How can a small helical protein hold on to a β-sheet surface where greasy side chains lie among polar and charged ones? It has to cover the former without stranding the latter away from water or a hydrogen-bond partner. That is the problem this T9SS type A sorting domain-containing protein from Chitinophagaceae poses for an 84-residue minibinder.

Target sequence: MINEVLVNPDPFTNAFTLEINCNQNLHAIVRLINAEDRIVKLFSWYLLKGANITSIEDISSTVGGKCRLDVINQDGTLLHTIDVTQSN

Starting binder: MTPEEILSSFVRFIRSQLKSFLSDVDDDEDKEELQWFEDSLDALTALIPPNFDELDDKDDNFRLYFEALSSFYRDFRRAVKKRR

Predicted starting complex, target first:
């Protein structure tokens, strides 16, 4: 389903470009969790087969560190998760 | 209205729009794809806290979930437009 998830830049300060490559259409939920284990971004995204690119902006920077980006399937199962680093 | 009531009302609105459009769709592949929106709404709704009073940042949490539902509805509207 998900071939890869790319974040640029990594580390990021307050924004990054998210690229999700998938081999089929799917409606996903994207969740970004900061180093304090708080959800700071949450949105749905209808992904088309191939490359899908969007910007994640205005990411709260109360603490830097290791964040987690989750891609959740329309049925609520976790499809993909990556670690991304926020610089402060 | 409480944050929970506002979000619940927004979910009910979106679900009614999904059901209305799904009843108008004839194509089996379109029906299956739109069912993904209903499943996604269920999954997104399950993430919403049942009680905001115990959250440290309840205004930030309200904005987070309200914007997530708004984004969901925008995705739905875009999908509907492509088919009409």
């Amino acid at each position: 389903m998900i071939n890869e998830v790319l974040v640029n830049p990594d580390p990021f300060t307050n924004a990054f470009t998210l690229e999700i490559n998938c081999n089929q259409n799917l409606h996903a939920i994207v969740r970004l969790i900061n180093a304090e284990d708080r959800i700071v971004k949450l949105f749905s995204w209808y992904l088309l087969k191939g490359a899908n690119i969007t910007s994640i902006e205005d990411i709260s920077s109360t603490v830097g560190g290791k964040c987690r980006l989750d891609v959740i399937n329309q049925d609520g199962t976790l499809l993909h998760t990556i670690d991304v680093t926020q610089s402060n | 209205m409480t944050p929970e009531e506002i979000l619940s009302s927004f979910v009910r609105f979106i679900r009614s729009q999904l059901k209305s459009f799904l009843s108008d769709v004839d194509d089996d592949e379109d029906k299956e794809e739109l069912q993904w929106f209903e499943d996604s709404l269920d999954a997104l709704t399950a993430l919403i806290p049942p009680n905001f009073d115990e959250l440290d940042d309840k205004d930030d949490n309200f904005r987070l979930y309200f914007e997530a539902l708004s984004s969901f509805y925008r995705d739905f509207r875009r999908a509907v437009k492509k088919r009409r």

Every structure and binding effect here is computed, not measured.

## Candidate 1

Would the D56->F + F72->K variant hurt the binder's grip on the target?

Result: Yes, it is predicted to weaken binding greatly. In the starting design, binder loop residue D56 forms a salt bridge with target R38, and F72 on helix 3 rests against target H27. The variant cannot be placed reliably on the target. Losing the charge pair could be responsible, as could putting lysine where a ring packed.

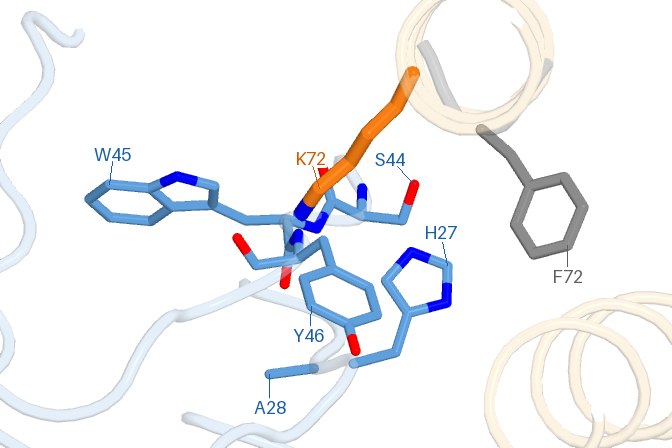
F72->K laid onto the earlier design's pose near target H27, S44 and Y46, with the old side chain gray, the new one orange and target residues blue. Only one of the repeated predictions is pictured each time, with dashes for its possible hydrogen bonds; some don't hold up in repeat predictions, and the text doesn't count them.

## Candidate 2

Does E33->L + S71->A improve binding, or is it a liability?

Result: It's predicted to be a serious liability. Binder E33 on helix 2 lies against target Y46, while S71 on helix 3 only grazes target F43 and S44. Both replacements remove polar groups, but no dependable complex emerges to show which one matters.

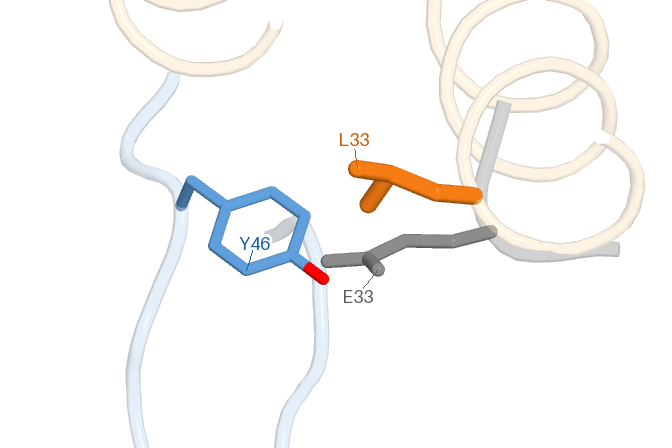
E33->L beside target Y46, overlaid on the earlier design's pose.

## Candidate 3

Would swapping the best design so far for the E33->R + F72->I variant improve our hit against the target?

Result: No, a large predicted setback. The binder's charge is reversed beside target Y46, and a branched side chain replaces its flat ring against target H27. Either could disturb the fit, and the variant's placement is too uncertain to tell.

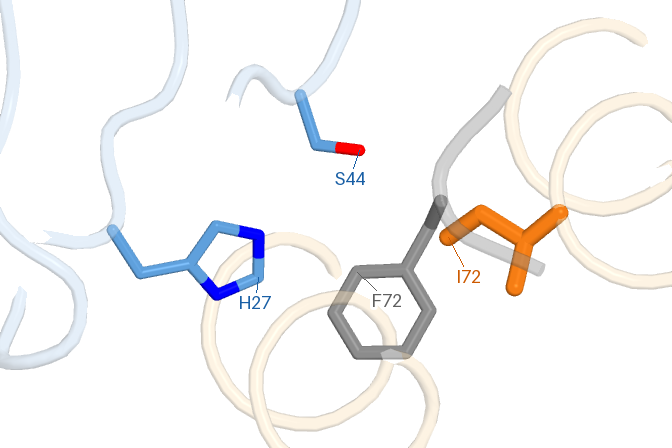
F72->I with target H27 and S44.

## Candidate 4

Would W36->F loosen the binder's grip?

Result: Yes, it is expected to weaken binding. On binder helix 2, W36 spreads across target N25, L26, Y46 and Q74, whereas phenylalanine only brushes target H27 and Q74. The smaller ring may still take up room while giving little packing in return.

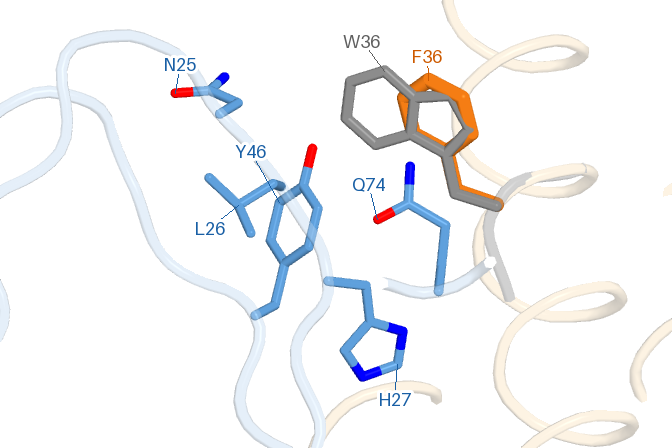
W36->F among target N25, L26, H27, Y46 and Q74.

## Candidate 5

Does L47->Y + L64->D help binding, or is it a liability?

Result: It's a major liability in the prediction. Binder L64 on helix 3 nestles against target I39, V40, K41 and L42, while L47 on helix 2 skims target I29, R31 and L42. No convincing bound arrangement remains. Burying aspartate against a largely hydrophobic stretch is a likely cost, though the bulky tyrosine may contribute.

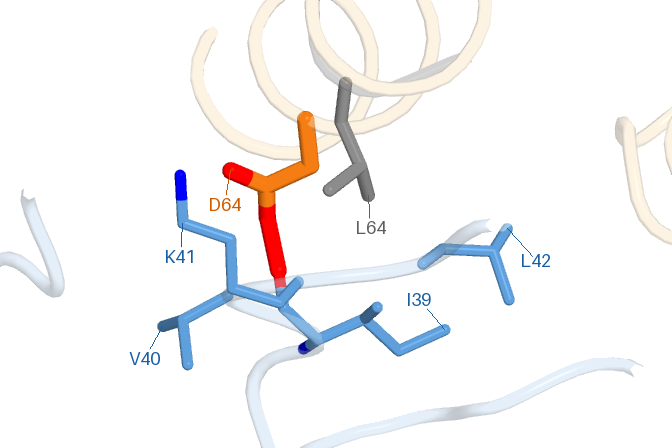
L64->D beside target I39, V40, K41 and L42.

## Candidate 6

Would trading the best design so far for the W36->Y variant improve our hit?

Result: No, a predicted setback. Binder W36 contacts target N25, L26, Y46 and Q74, but with tyrosine the complex is too uncertain to assign contacts. As with phenylalanine, a single ring seems a poor stand-in for tryptophan.

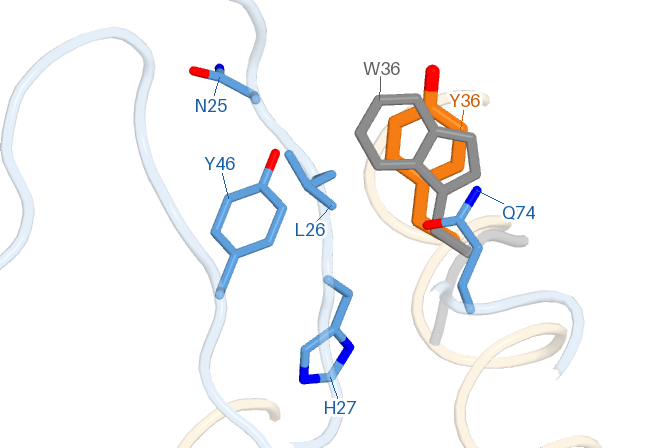
W36->Y among target N25, L26, H27, Y46 and Q74.

## Candidate 7

Would D75->Q hurt the binder's grip on the target?

Result: No, predicted binding holds steady. Binder D75 on helix 3 makes only glancing contact with target H27, S44, W45 and Y46. The longer glutamine hydrogen-bonds to target S44 and to the backbone of target S44 and Y46. These bonds may merely replace ones made with water, and the starting design stays in place.

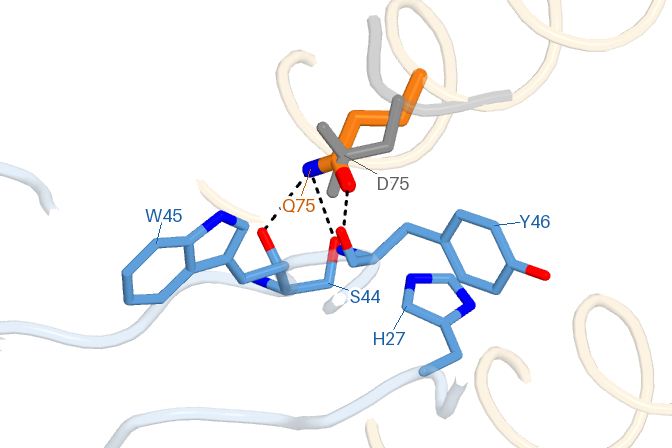
Binder D75->Q near target H27, S44, W45 and Y46.

## Candidate 8

Does A68->N improve binding, or is it a liability?

Result: It's a severe predicted liability. Binder A68 on helix 3 sets its methyl group against target L42, and this replacement alone leaves no trustworthy binding mode. Asparagine is probably too large or too polar for that spot.

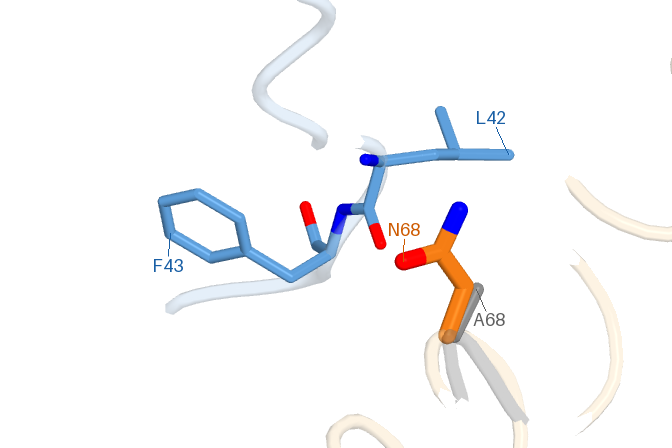
A68->N near target L42 and F43, overlaid on the earlier design's pose.

## Candidate 9

Would swapping the best design so far for the A43->V variant improve our hit?

Result: Yes, a large predicted improvement. On binder helix 2, A43 scarcely reaches target I29, N73, Q74 and G76. Valine packs against target I29 and G76, suggesting that its extra methyl groups fill a gap over nonpolar surface. Elsewhere, binder L47 now settles on target L42, and binder D75 hydrogen-bonds to target H27. A43->V is carried forward.

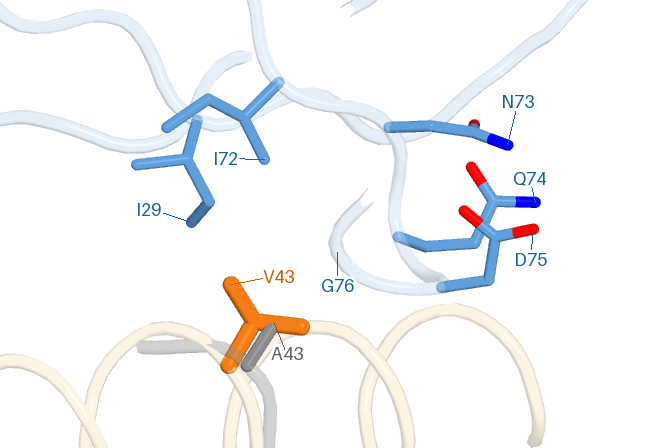
A43->V with target I29, N73, Q74 and G76.

## Candidate 10

Would L47->I + D75->Q weaken the binder's hold?

Result: No, binding is expected to stay about the same. Binder I47 preserves the hydrophobic contact with target L42. Binder Q75 trades aspartate's hydrogen bond to target H27 for bonds to target S44 and the Y46 backbone, while binder E33 loses a bond to that tyrosine. The exchanges may cancel out, and neither replacement is kept.

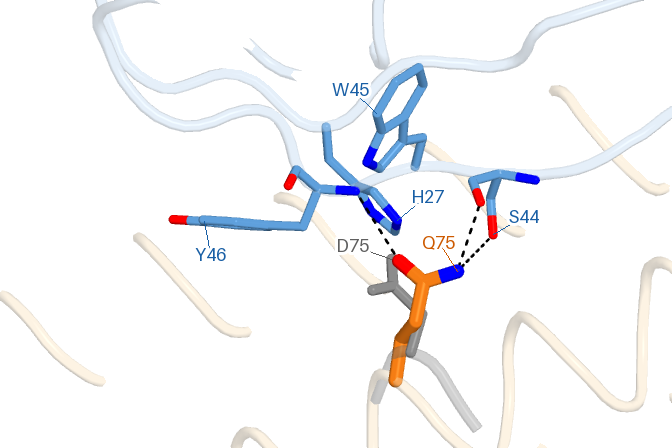
Binder D75->Q beside target H27, S44, W45 and Y46.

## Candidate 11

Does W36->F + L47->V improve binding, or is it a liability?

Result: It's modelled as a major liability. Two binder side chains shrink, one facing target N25, L26, Y46 and Q74, the other target L42, and the binder finds no clear seat. W36->F was already unfavorable alone, and shortening L47 may add to the damage.

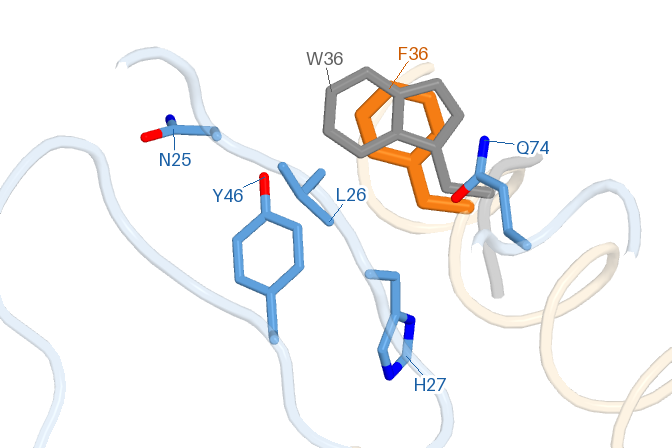
W36->F near target N25, L26, H27, Y46 and Q74.

## Candidate 12

Would moving from the best design so far to the D57->E + D75->G variant improve our hit?

Result: No, the prediction is a lateral change. In the binder's loop, E57 keeps the negative charge and the salt bridge to target R38. Binder G75 gives up the hydrogen bond to target H27 and makes no lasting contact, which suggests that bond is dispensable. Neither replacement is kept.

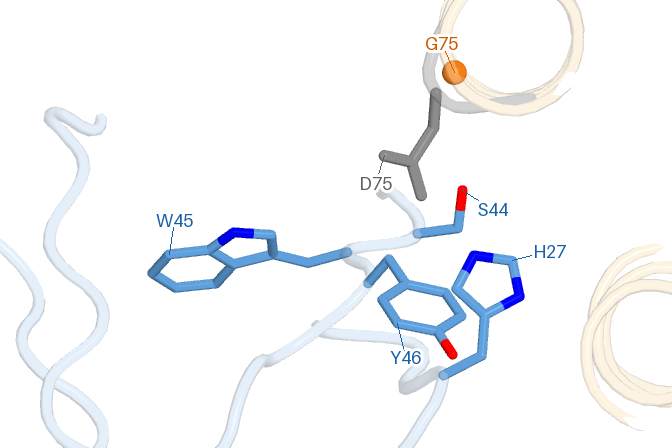
Binder D75->G with target H27, S44, W45 and Y46.

## Candidate 13

Would L44->S + D75->E hurt the binder's grip?

Result: Yes, predicted binding weakens sharply. Beforehand, L44 on binder helix 2 presses on target L42 and binder D75 bonds to target H27; afterward, the docking is unreliable. Since position 75 has tolerated other changes, losing leucine's hydrophobic cover is the likelier cause, though glutamate is not tested alone.

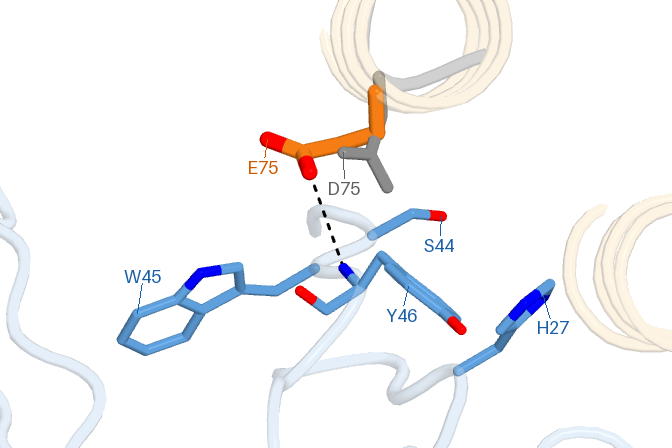
Binder D75->E with target H27, S44, W45 and Y46.

## Candidate 14

Does Y65->W + D75->S help binding, or is it a liability?

Result: It's a large predicted liability. On binder helix 3, W65 contacts target L42 as tyrosine did, while S75 loses the bond to target H27 and just grazes target S44. Binder W36 and V43 gain contacts with target H27 and target D75 respectively, but binder S40 comes off target Q74 and binder L47 off target L42. The bigger ring may shift the helices, though the contacts do not clearly explain so large a loss.

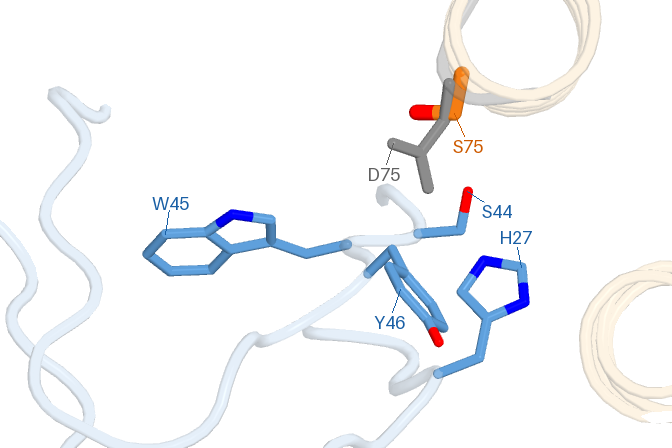
Binder D75->S with target H27, S44, W45 and Y46.

## Candidate 15

Would swapping the best design so far for the N51->E + F72->H variant improve our hit?

Result: Yes, a predicted improvement. Binder F72 leans on target H27 and S44, whereas histidine both packs against S44 and hydrogen-bonds to it. A polar ring plausibly suits that hydroxyl. Binder loop position 51 has no stable target contact before or after, but its contribution cannot be excluded.

Binder W36 and V43 also gain packing with target H27 and Q74 respectively. Binder S40, L47 and D75 lose their respective contacts with target Q74, L42 and H27. Both replacements are carried forward alongside A43->V.

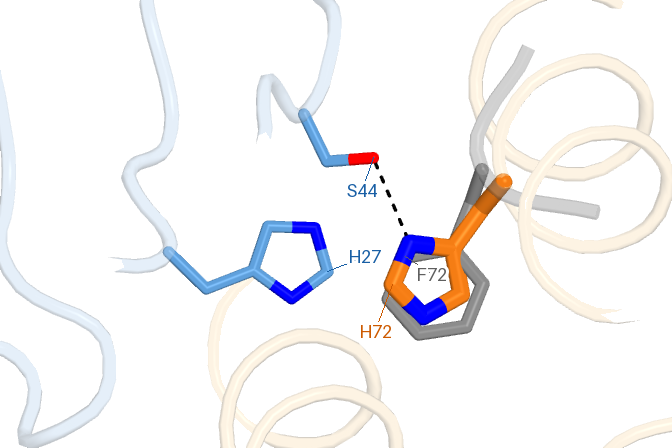
F72->H with target H27 and S44.

## Candidate 16

Would E32->K + W36->G hurt the binder's grip on the target?

Result: No, it is predicted to improve it. Binder W36 covers target N25, L26, H27, Y46 and Q74, while glycine hardly reaches H27 and Q74. Position 32, also on binder helix 2, makes no persistent contact either way. Binder E33 gains a backbone hydrogen bond to target H27 and binder D39 a hydrogen bond to target Q74, although binder S40 loses its bond and packing with H27.

Removing the ring entirely may let the helix settle in a way that phenylalanine and tyrosine do not, but the charge reversal at position 32 could also matter. Both replacements are kept.

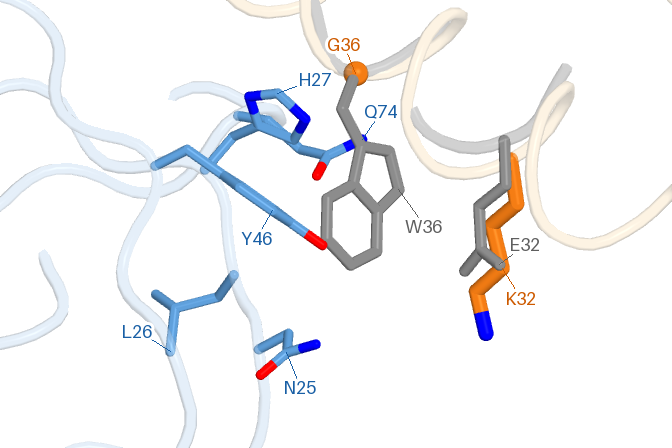
E32->K + W36->G with target N25, L26, H27, Y46 and Q74.

## What does this target want from a binder?

The best design overall carries E32->K + W36->G + A43->V + N51->E + F72->H. It is predicted to bind far better than the start, with a confidently modelled interface.

Final binder: MTPEEILSSFVRFIRSQLKSFLSDVDDDEDKKELQGFEDSLDVLTALIPPEFDELDDKDDNFRLYFEALSSHYRDFRRAVKKRR

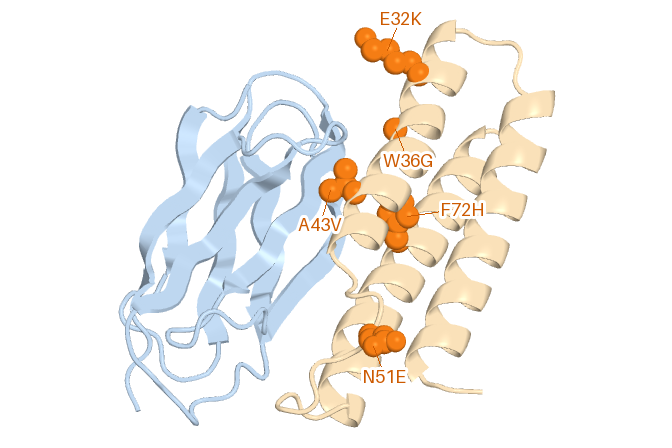
The whole final complex, with the target pale blue, the binder pale orange and side chains that differ from the start as orange spheres.

The predictions favor a closely fitted hydrophobic center over target I29 and L42. Binder L44, L64, Y65 and the small A68 gather around target L42, and valine at binder position 43, the only gain traced to a single replacement, covers target I29, Q74 and G76.

Around that center, they favor partners matched to the target's polar and aromatic groups. Binder H72 bonds to target S44, binder D39 to target Q74, and the acidic binder D56 pairs with target R38. Binder F37 lays a ring on target H27, while binder E33 makes a backbone hydrogen bond to that histidine and rests on target Y46. Extra hydrogen bonds from binder position 75 bring no predicted benefit. At binder position 36, glycine paired with K32 is preferred to tryptophan, while phenylalanine and tyrosine fare worse than tryptophan.

The predictions argue against asparagine at binder position 68. With less certainty, because these replacements came in pairs, they also discourage leucine or arginine at 33, lysine or isoleucine at 72, losing the acid at 56, enlarging the ring at 65, and putting polar or charged side chains at 44 or 64.